Engineer: The binder covers a largely helical surface of the Aeoliella sigma factor SigK, where nonpolar side chains lie among charged ones.

The target is MDEGLNREPEADYEEFVQHLTKEQTYLLNYITALLCGDVLAAENVLQETNLVLWRKATEFTSGTSFRAWSRKVAHWQIMAYLRDIRRDRHVFSEELIAQISNRDAEFATDPETRGALRDCIKKLHQTQSELVKLRYEESLPIGTIAERAGRSEDAIRSALLRIRRSLLSCIESKLSPE

The starting binder, a three-helix miniprotein, is QLSPNLEKLESLHDLLIFLYRELAEAGDDPAEREELEDEIEDTTFSEAYHLANNPGDVEAFAAYIRR

Here is the predicted structure of the unmutated complex.
């Protein structure tokens, strides 16, 4: 069957191309940040992201945030890329990888610590609680959160850092023997 | 076959491993190291948040990372 049965207005395609073009630098910066400065990998992921965005052009709803939508697509492409390179990860010390995995497994199997985290999140001030939901529940990129809040990305990162440190302190207090 | 939350948890764990790799290979640029450390901490909390709010995926995720 012909995959080209979609019937979009020409104004929508022109708007889409304008959005896509305007966002290339932003998307590259976003992908590069999540790939920790690996520009060559980021360029490859951006190319794959652009192909997906183009194929899904009719799924973009005019009047909504193109940046938020395109970042979600880029996020999935980053995860796919990282999954693809995973088999070569013995470049690092196997001991470091095991330590990270063991820490995560210990948290996953410790319902007391998970419960303390939930309780401590409920104690956050309303503005802090909203940031936690946007970042960790809704998985929005920092740039999207910054746009919505009218703040810089650095300001959002700093706020989240302070929240994480406050939550860690709260959790440690709850788990201390009395 | 994986639930969407479990796929996300697995991706976050893989990203965490990648970020630690990048940190180990980073030079002495303090700005680069600080960014990596923030991303590691942010990713770690994202895993913790999802595990705390999705207890049905805990056992499967633990099996994945012990693999």
């Amino acid at each position: 069957m012909d995959e080209g049965l979609n019937r979009e207005p020409e104004a929508d395609y022109e708007e889409f191309v304008q959005h896509l073009t305007k966002e290339q630098t932003y998307l590259l910066n976003y992908i590069t940040a999540l790939l920790c400065g690996d520009v060559l990998a980021a360029e490859n992921v951006l190319q794959e992201t652009n192909l997906v965005l183009w194929r899904k052009a009719t799924e973009f709803t005019s009047g909504t945030s193109f940046r938020a939508w395109s970042r979600k697509v880029a996020h999935w492409q980053i995860m796919a890329y990282l999954r693809d390179i995973r088999r070569d990860r013995h470049v690092f010390s196997e001991e470091l990888i095991a330590q990270i995995s063991n820490r995560d497994a210990e948290f996953a199997t410790d319902p007391e610590t998970r419960g303390a985290l939930r309780d401590c999140i409920k104690k956050l001030h309303q503005t802090q609680s909203e940031l936690v939901k946007l970042r960790y529940e809704e998985s929005l990129p920092i740039g999207t959160i910054a746009e919505r809040a009218g703040r810089s990305e650095d300001a959002i990162r700093s706020a989240l850092l302070r929240i994480r440190r406050s939550l860690l302190s709260c959790i440690e207090s709850k788990l201390s023997p009395e | 076959q994986l639930s969407p939350n479990l796929e996300k948890l697995e991706s976050l764990h893989d990203l965490l491993i990648f970020l630690y790799r990048e940190l180990a290979e980073a030079g002495d640029d303090p700005a680069e190291r600080e960014e990596l450390e923030d991303e590691i901490e942010d990713t770690t909390f994202s895993e913790a948040y999802h595990l705390a709010n999705n207890p049905g995926d805990v056992e499967a995720f633990a099996a994945y990372i012990r693999r």

Analyst: Every structure and binding outcome here is a computed prediction, with no assay behind it. Replacements are always in the binder, and each mutant builds on the running best, initially the starting design.

Engineer: Can I order lysine in place of Thr44, in helix 2, without worrying about losing binding?

Analyst: Yes, predicted binding improves, making this the running best. Threonine grazes the target's Arg103, while lysine finds no lasting partner. The pose shifts and the binder's Glu47 no longer crowds the target's Asp104. Easing that repulsion may help, although two favorable contacts also disappear.

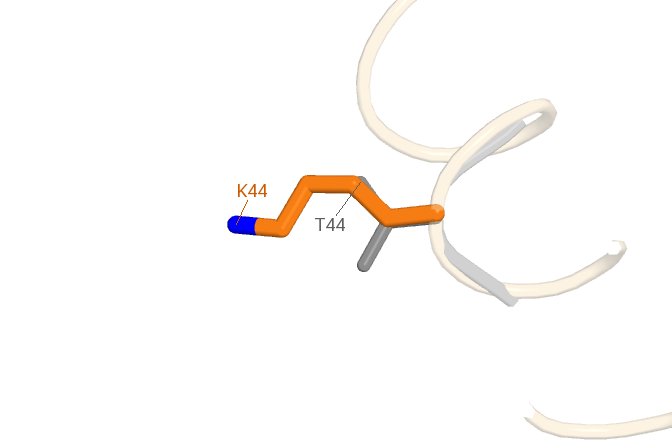
Lysine (orange) in place of Thr44 (gray), with no target residue, otherwise blue, near enough to draw. Only one of the repeated predictions is pictured each time, with dashes for its possible hydrogen bonds; some don't hold up in repeat predictions, and the text doesn't count them.

Engineer: If leucine in place of Lys8, lysine in place of Glu41 and asparagine in place of Phe45 were the only differences, would binding remain the same?

Analyst: No, it is predicted to fall sharply, with no reliable pose. In the running best, Lys8 hydrogen-bonds to the target's Ser139, and Phe45 rests against its Leu117, Tyr136, Arg164 and Leu167. Losing that ring could be costly, as could putting lysine near the target's Arg164 and Arg165.

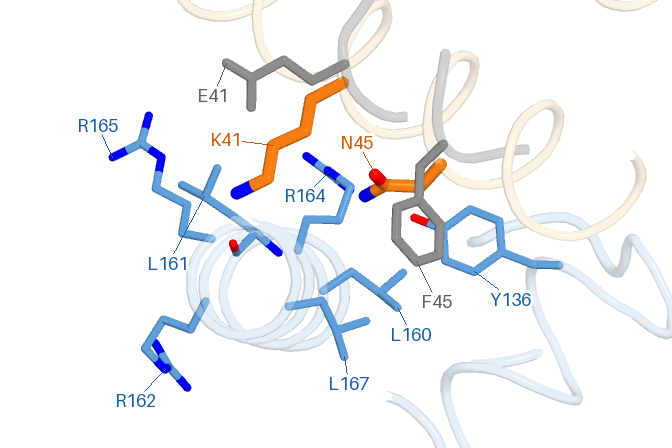
Asparagine in place of Phe45 and lysine in place of Glu41, near the target's Tyr136, Arg164 and Arg165.

Engineer: Report the expected outcome of tyrosine in place of Pro55, in helix 3.

Analyst: Likely greatly impaired. Proline brushes the target's Arg114, whereas tyrosine makes a backbone hydrogen bond with its Arg103 in a different pose. Proline's rigidity may help set the start of this helix.

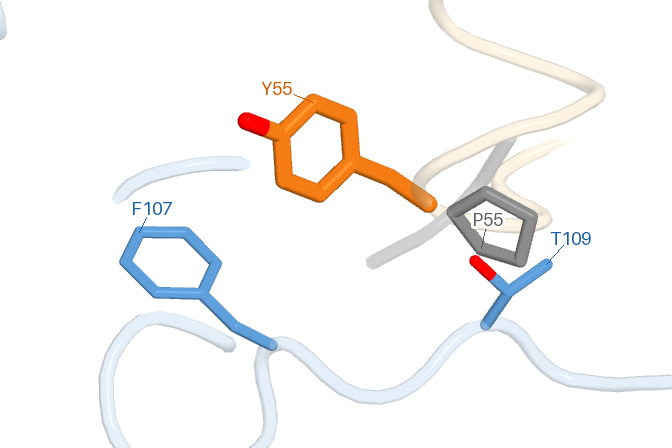
Tyrosine in place of Pro55, near the target's Phe107 and Thr109.

Engineer: Can I safely order lysine in place of Tyr20, glutamate in place of Pro30 and alanine in place of Val58?

Analyst: No, modelled binding drops. Lys20 forms a salt bridge with the target's Asp104, which tyrosine only skims, and position 30 stays unengaged. Alanine gives up most of valine's packing against the target's Thr109 and Arg114, a possible cause, though the pose also shifts.

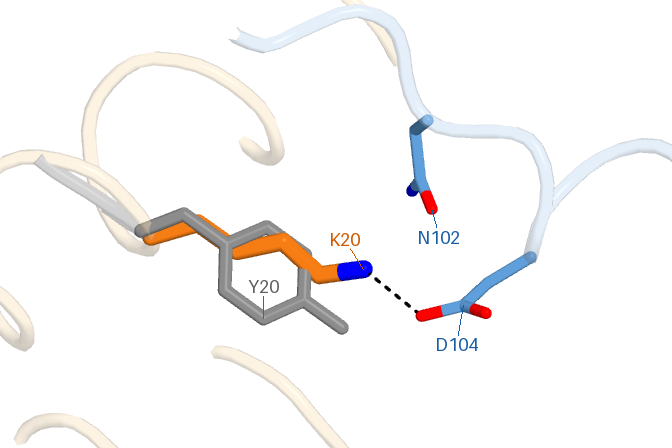
Lysine in place of Tyr20, beside the target's Asn102 and Asp104.

Engineer: With tyrosine in place of Arg21 and arginine in place of Glu37, would binding remain the same?

Analyst: Yes, it is predicted to stay about level, so neither is kept. Neither original residue has a steady partner. Tyr21 gains packing against the target's Ile97, while Arg37 remains unengaged.

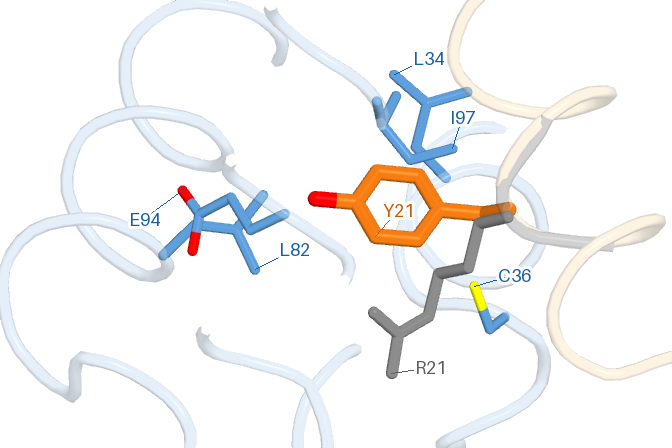
Tyrosine in place of Arg21, near the target's Glu94 and Ile97.

Engineer: What is expected from glutamate in place of Arg21, leucine in place of Phe45 and arginine in place of Tyr49?

Analyst: Likely severely impaired binding, with no dependable pose. Arg21 has no steady contact to lose, but both helix 2 rings do. Tyr49 lies against the target's Ile121, Val132, Tyr136 and Glu137, and hydrogen-bonds to that glutamate. A smaller leucine and a charged arginine probably cover this largely nonpolar patch poorly.

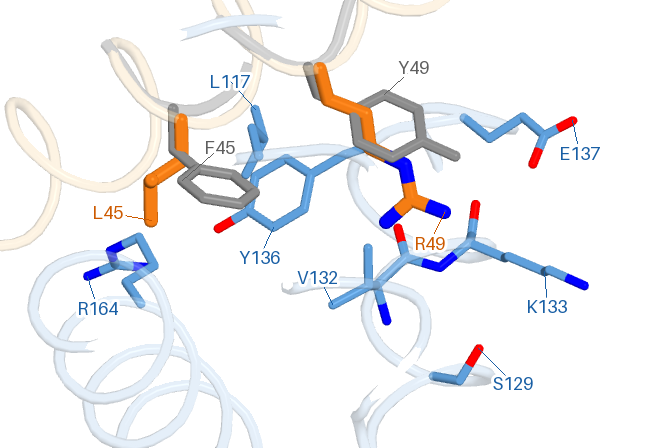
Arginine in place of Tyr49 and leucine in place of Phe45, near the target's Leu117, Val132, Tyr136 and Glu137.

Engineer: Can I order tryptophan in place of Phe18, aspartate in place of Glu25 and aspartate in place of Phe61 without losing binding?

Analyst: No, computed binding falls steeply. Positions 18 and 25 lack steady target contacts before and after, and either residue at 61 just grazes the target's Thr109. The pose shifts and one hydrogen bond goes, which explains little. Aspartate may disturb the binder's own core.

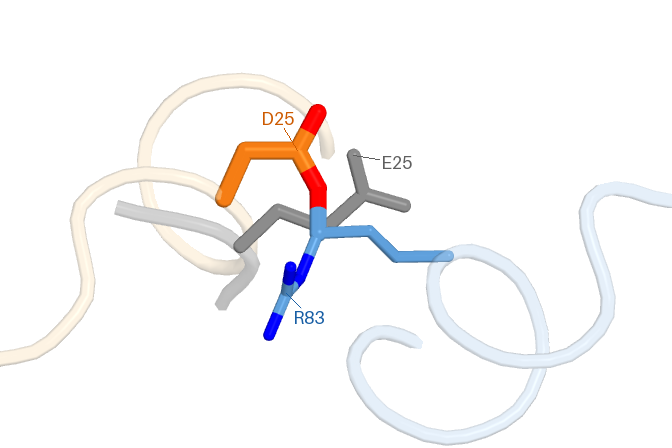
Aspartate in place of Glu25, near the target's Arg83.

Engineer: Would binding be unchanged with tyrosine in place of Asn53 and leucine in place of Ala62?

Analyst: No, it is predicted to increase, and this becomes the running best. Asparagine scarcely reaches the target's Arg118, whereas tyrosine lies against both Arg118 and Ile121. Leu62 reaches the target's Thr109, which alanine does not, and the binder's Arg66 gains a salt bridge with the target's Glu106. Either larger side chain may help by burying more surface.

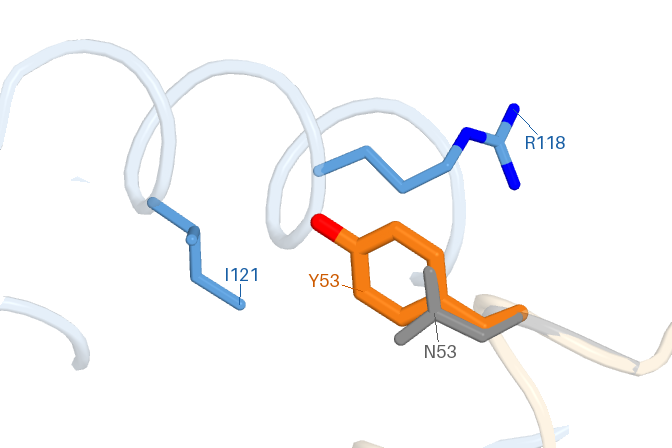
Tyrosine in place of Asn53, beside the target's Arg118 and Ile121.

Engineer: Report the expected outcome of serine in place of Ile17 and arginine in place of Glu35.

Analyst: Likely comparable, so the running best stands. In helix 1, serine trades isoleucine's faint contact with the target's Ile97 and Ser101 for a hydrogen bond to Ser101. Position 35 stays unengaged.

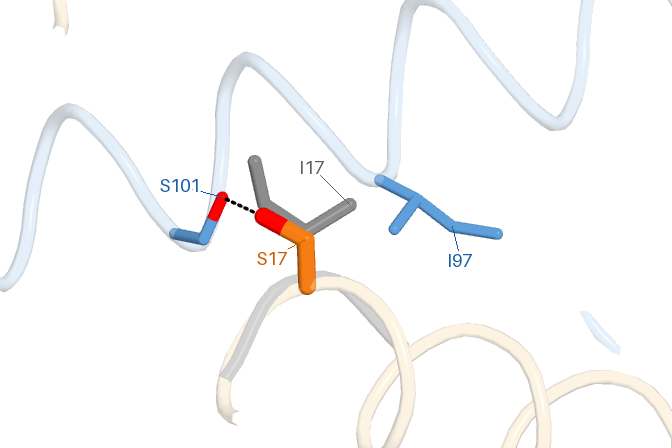
Serine in place of Ile17, near the target's Ile97 and Ser101.

Engineer: Can I order isoleucine in place of Leu51 and phenylalanine in place of Tyr53 without losing binding?

Analyst: Yes, predicted binding holds steady, though neither is adopted. Ile51 keeps leucine's contacts with the target's Ala108 and Thr109 and adds Arg114. Phe53 still covers the target's Arg118 and Ile121, suggesting the hydroxyl is dispensable.

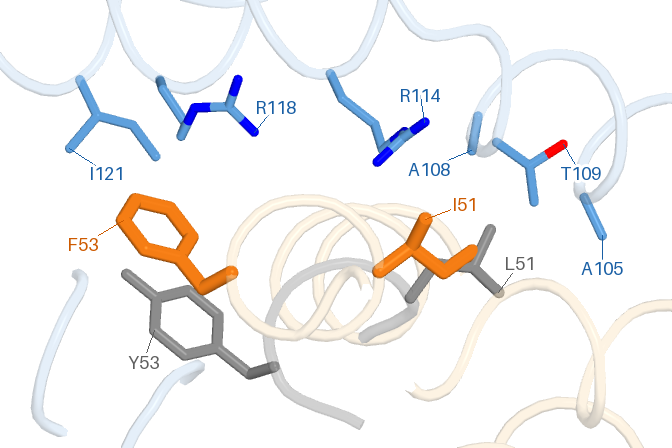
Isoleucine in place of Leu51 and phenylalanine in place of Tyr53, by the target's Ala108, Thr109, Arg118 and Ile121.

Engineer: If phenylalanine in place of Ser46 were the only difference, would binding remain the same?

Analyst: Yes, roughly, in the prediction, so the running best stays. Serine touches the target's Tyr136, and the ring extends that to Arg135 and Ser139. The binder's His50 loses its hydrogen bond to the backbone of the target's Tyr136, perhaps offsetting the gain.

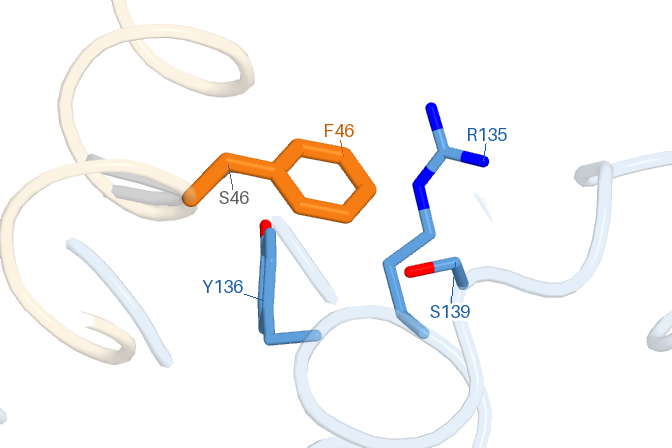
Phenylalanine in place of Ser46, by the target's Arg135, Tyr136 and Ser139.

Engineer: What is expected from phenylalanine in place of Ser46, threonine in place of His50 and valine in place of Ile65?

Analyst: Likely improved binding, and all three enter the running best. Phe46 covers the same residues as before, and Thr50 lacks histidine's hydrogen bond. Val65 loses isoleucine's backbone hydrogen bond with the target's Asn102 but nestles against Asn102 and Ala105. In the shifted pose, the binder's Lys8 bonds to the backbone of the target's Tyr136. Phenylalanine alone is neutral, so the gain seems to need one or both companions.

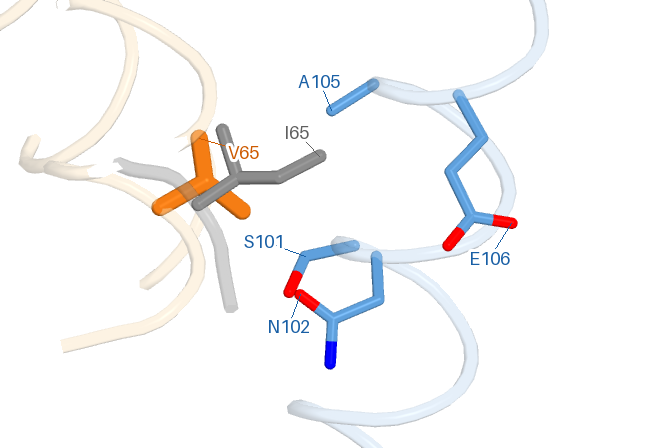
Valine in place of Ile65, near the target's Asn102 and Ala105.

Engineer: Can I safely order alanine in place of Ser11, alanine in place of Glu25 and glutamate in place of Gly56?

Analyst: Yes, modelled binding holds, but none is carried forward. Ala25 loses glutamate's contact with the target's His90, apparently a minor one. Positions 11 and 56 have no steady partners either way.

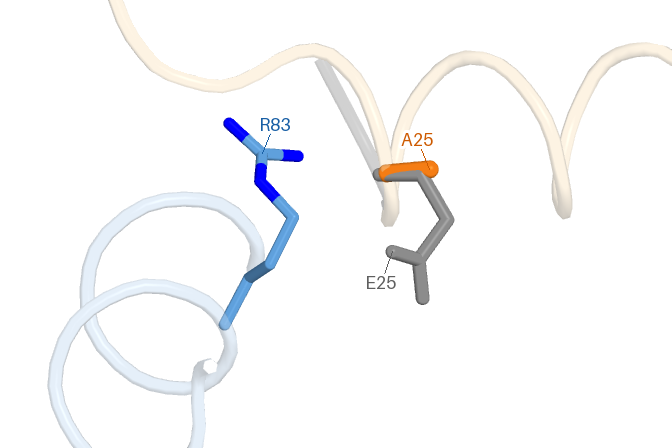
Alanine in place of Glu25, near the target's Arg83.

Engineer: Would binding remain the same with only alanine in place of Val65?

Analyst: Yes, it is predicted to be similar, and valine stays. Alanine hardly reaches the target's Asn102 and Ala105, so valine's packing there seems to contribute little.

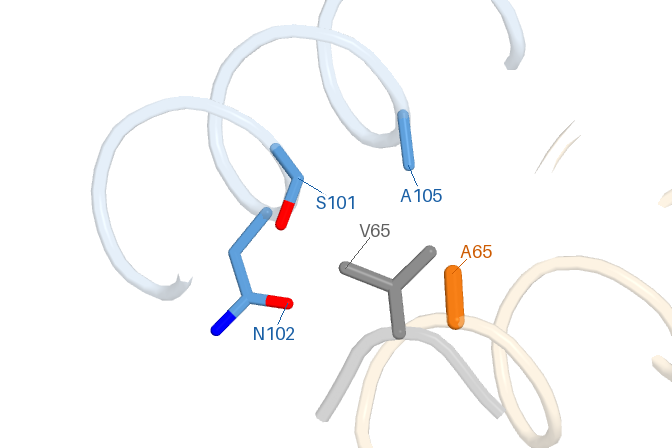
Alanine in place of Val65, near the target's Asn102 and Ala105.

Engineer: Report the expected outcome of glutamate in place of Leu15 and leucine in place of Ala48.

Analyst: Likely comparable, so neither is kept. Position 15 stays unengaged. Leu48 presses against the target's Ala108 and Leu117, which alanine only brushes, but the binder's Ala52 loses contact with that leucine. One contact may simply displace another.

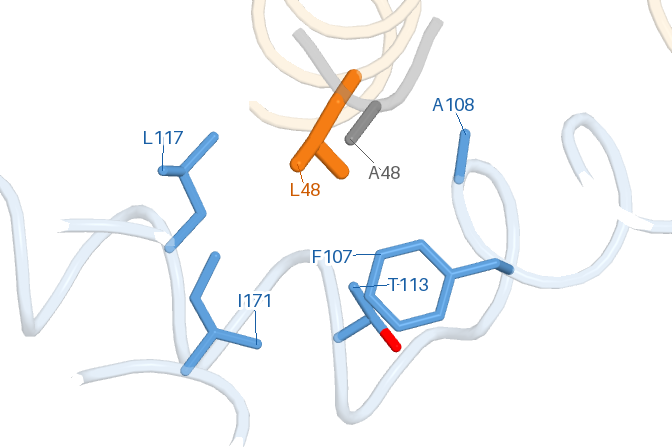
Leucine in place of Ala48, by the target's Ala108 and Leu117.

Engineer: Can I order glutamate in place of Asp38 without losing binding?

Analyst: Yes, computed binding holds steady, and aspartate stays. The longer acid loses the salt bridge with the target's Arg164 and merely skirts it and Arg157. That bridge appears expendable.

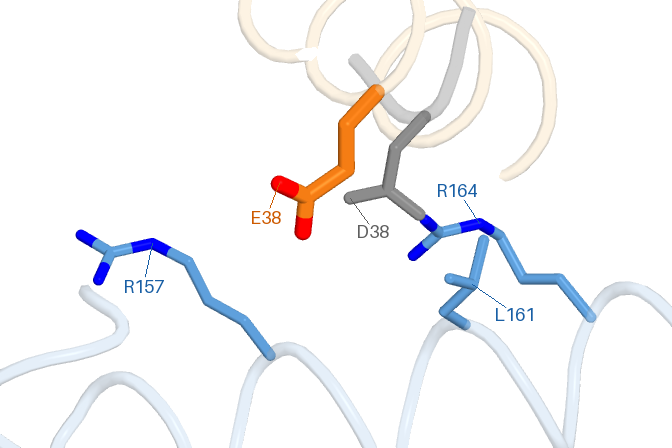
Glutamate in place of Asp38, near the target's Arg157 and Arg164.

Engineer: Would binding be unchanged with glutamate in place of Ala31, isoleucine in place of Glu47 and leucine in place of Ala48?

Analyst: Yes, about the same is predicted, and none is adopted. Position 31 remains unengaged, and previously idle position 47 just grazes the target's Ala108. Leu48 again gains packing while the binder's Ala52 loses some.

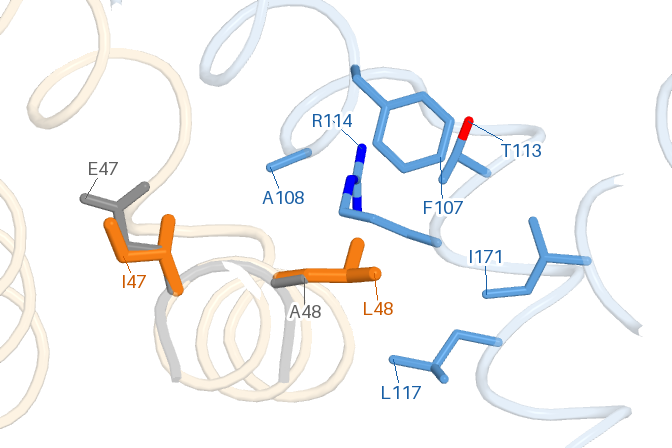
Leucine in place of Ala48 and isoleucine in place of Glu47, near the target's Ala108 and Leu117.

Engineer: What is expected from aspartate in place of Pro30, glutamate in place of Asp38 and leucine in place of Asp57?

Analyst: Likely comparable binding, leaving the running best unchanged. Positions 30 and 57 have no steady contacts before or after, and Glu38 again forfeits the bridge to the target's Arg164.

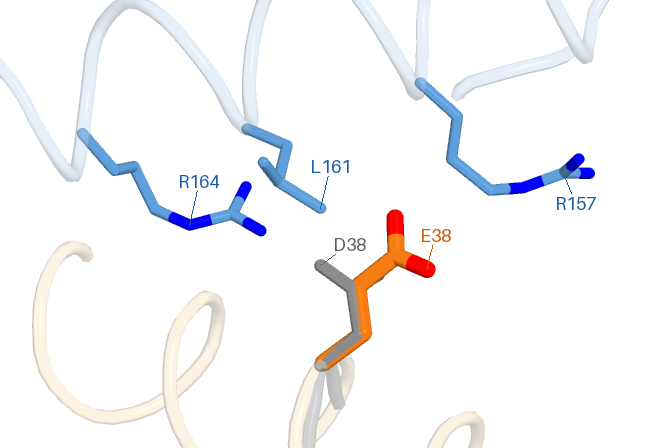
Glutamate in place of Asp38, near the target's Arg157, Leu161 and Arg164.

Engineer: Which design is best overall?

Analyst: The one carrying Lys44, Phe46, Thr50, Tyr53, Leu62 and Val65. It is predicted to bind far better than the start, with a confidently modelled interface.

Its sequence is QLSPNLEKLESLHDLLIFLYRELAEAGDDPAEREELEDEIEDTKFFEAYTLAYNPGDVEAFLAYVRR

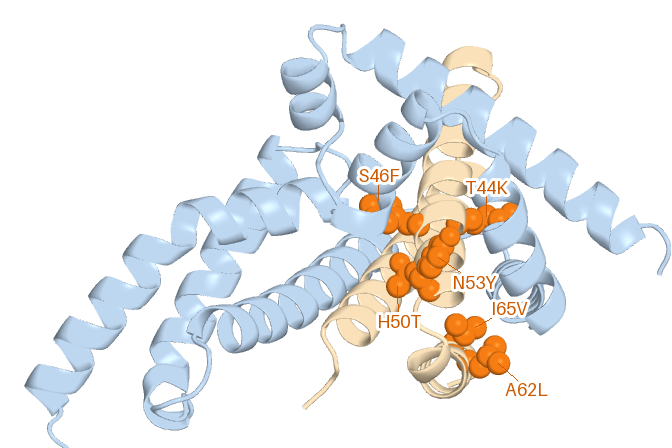
The final complex, with the target pale blue, the binder pale orange and the changed side chains as orange spheres.

Engineer: What does this target want from a binder?

Analyst: The predictions favor aromatic rings on helix 2: Phe45 and Tyr49 around the target's Tyr136, Phe46 alongside, and tyrosine or phenylalanine at 53 over the target's Arg118 and Ile121. They favor nonpolar binder residues at 51, 58, 61 and 62 around the target's Thr109.

Complementary charges border that packing. The binder's Glu41 and Asp42 meet the target's Arg135, Arg164 and Arg165, and in the final model its Lys44 pairs with the target's Asp104.

Avoid tyrosine in place of Pro55. Be wary of removing the binder's rings at 45, 49 and 61 or shrinking Val58, although those predicted losses all come from combined replacements. Extra contact alone, as with leucine at 48, need not improve predicted binding.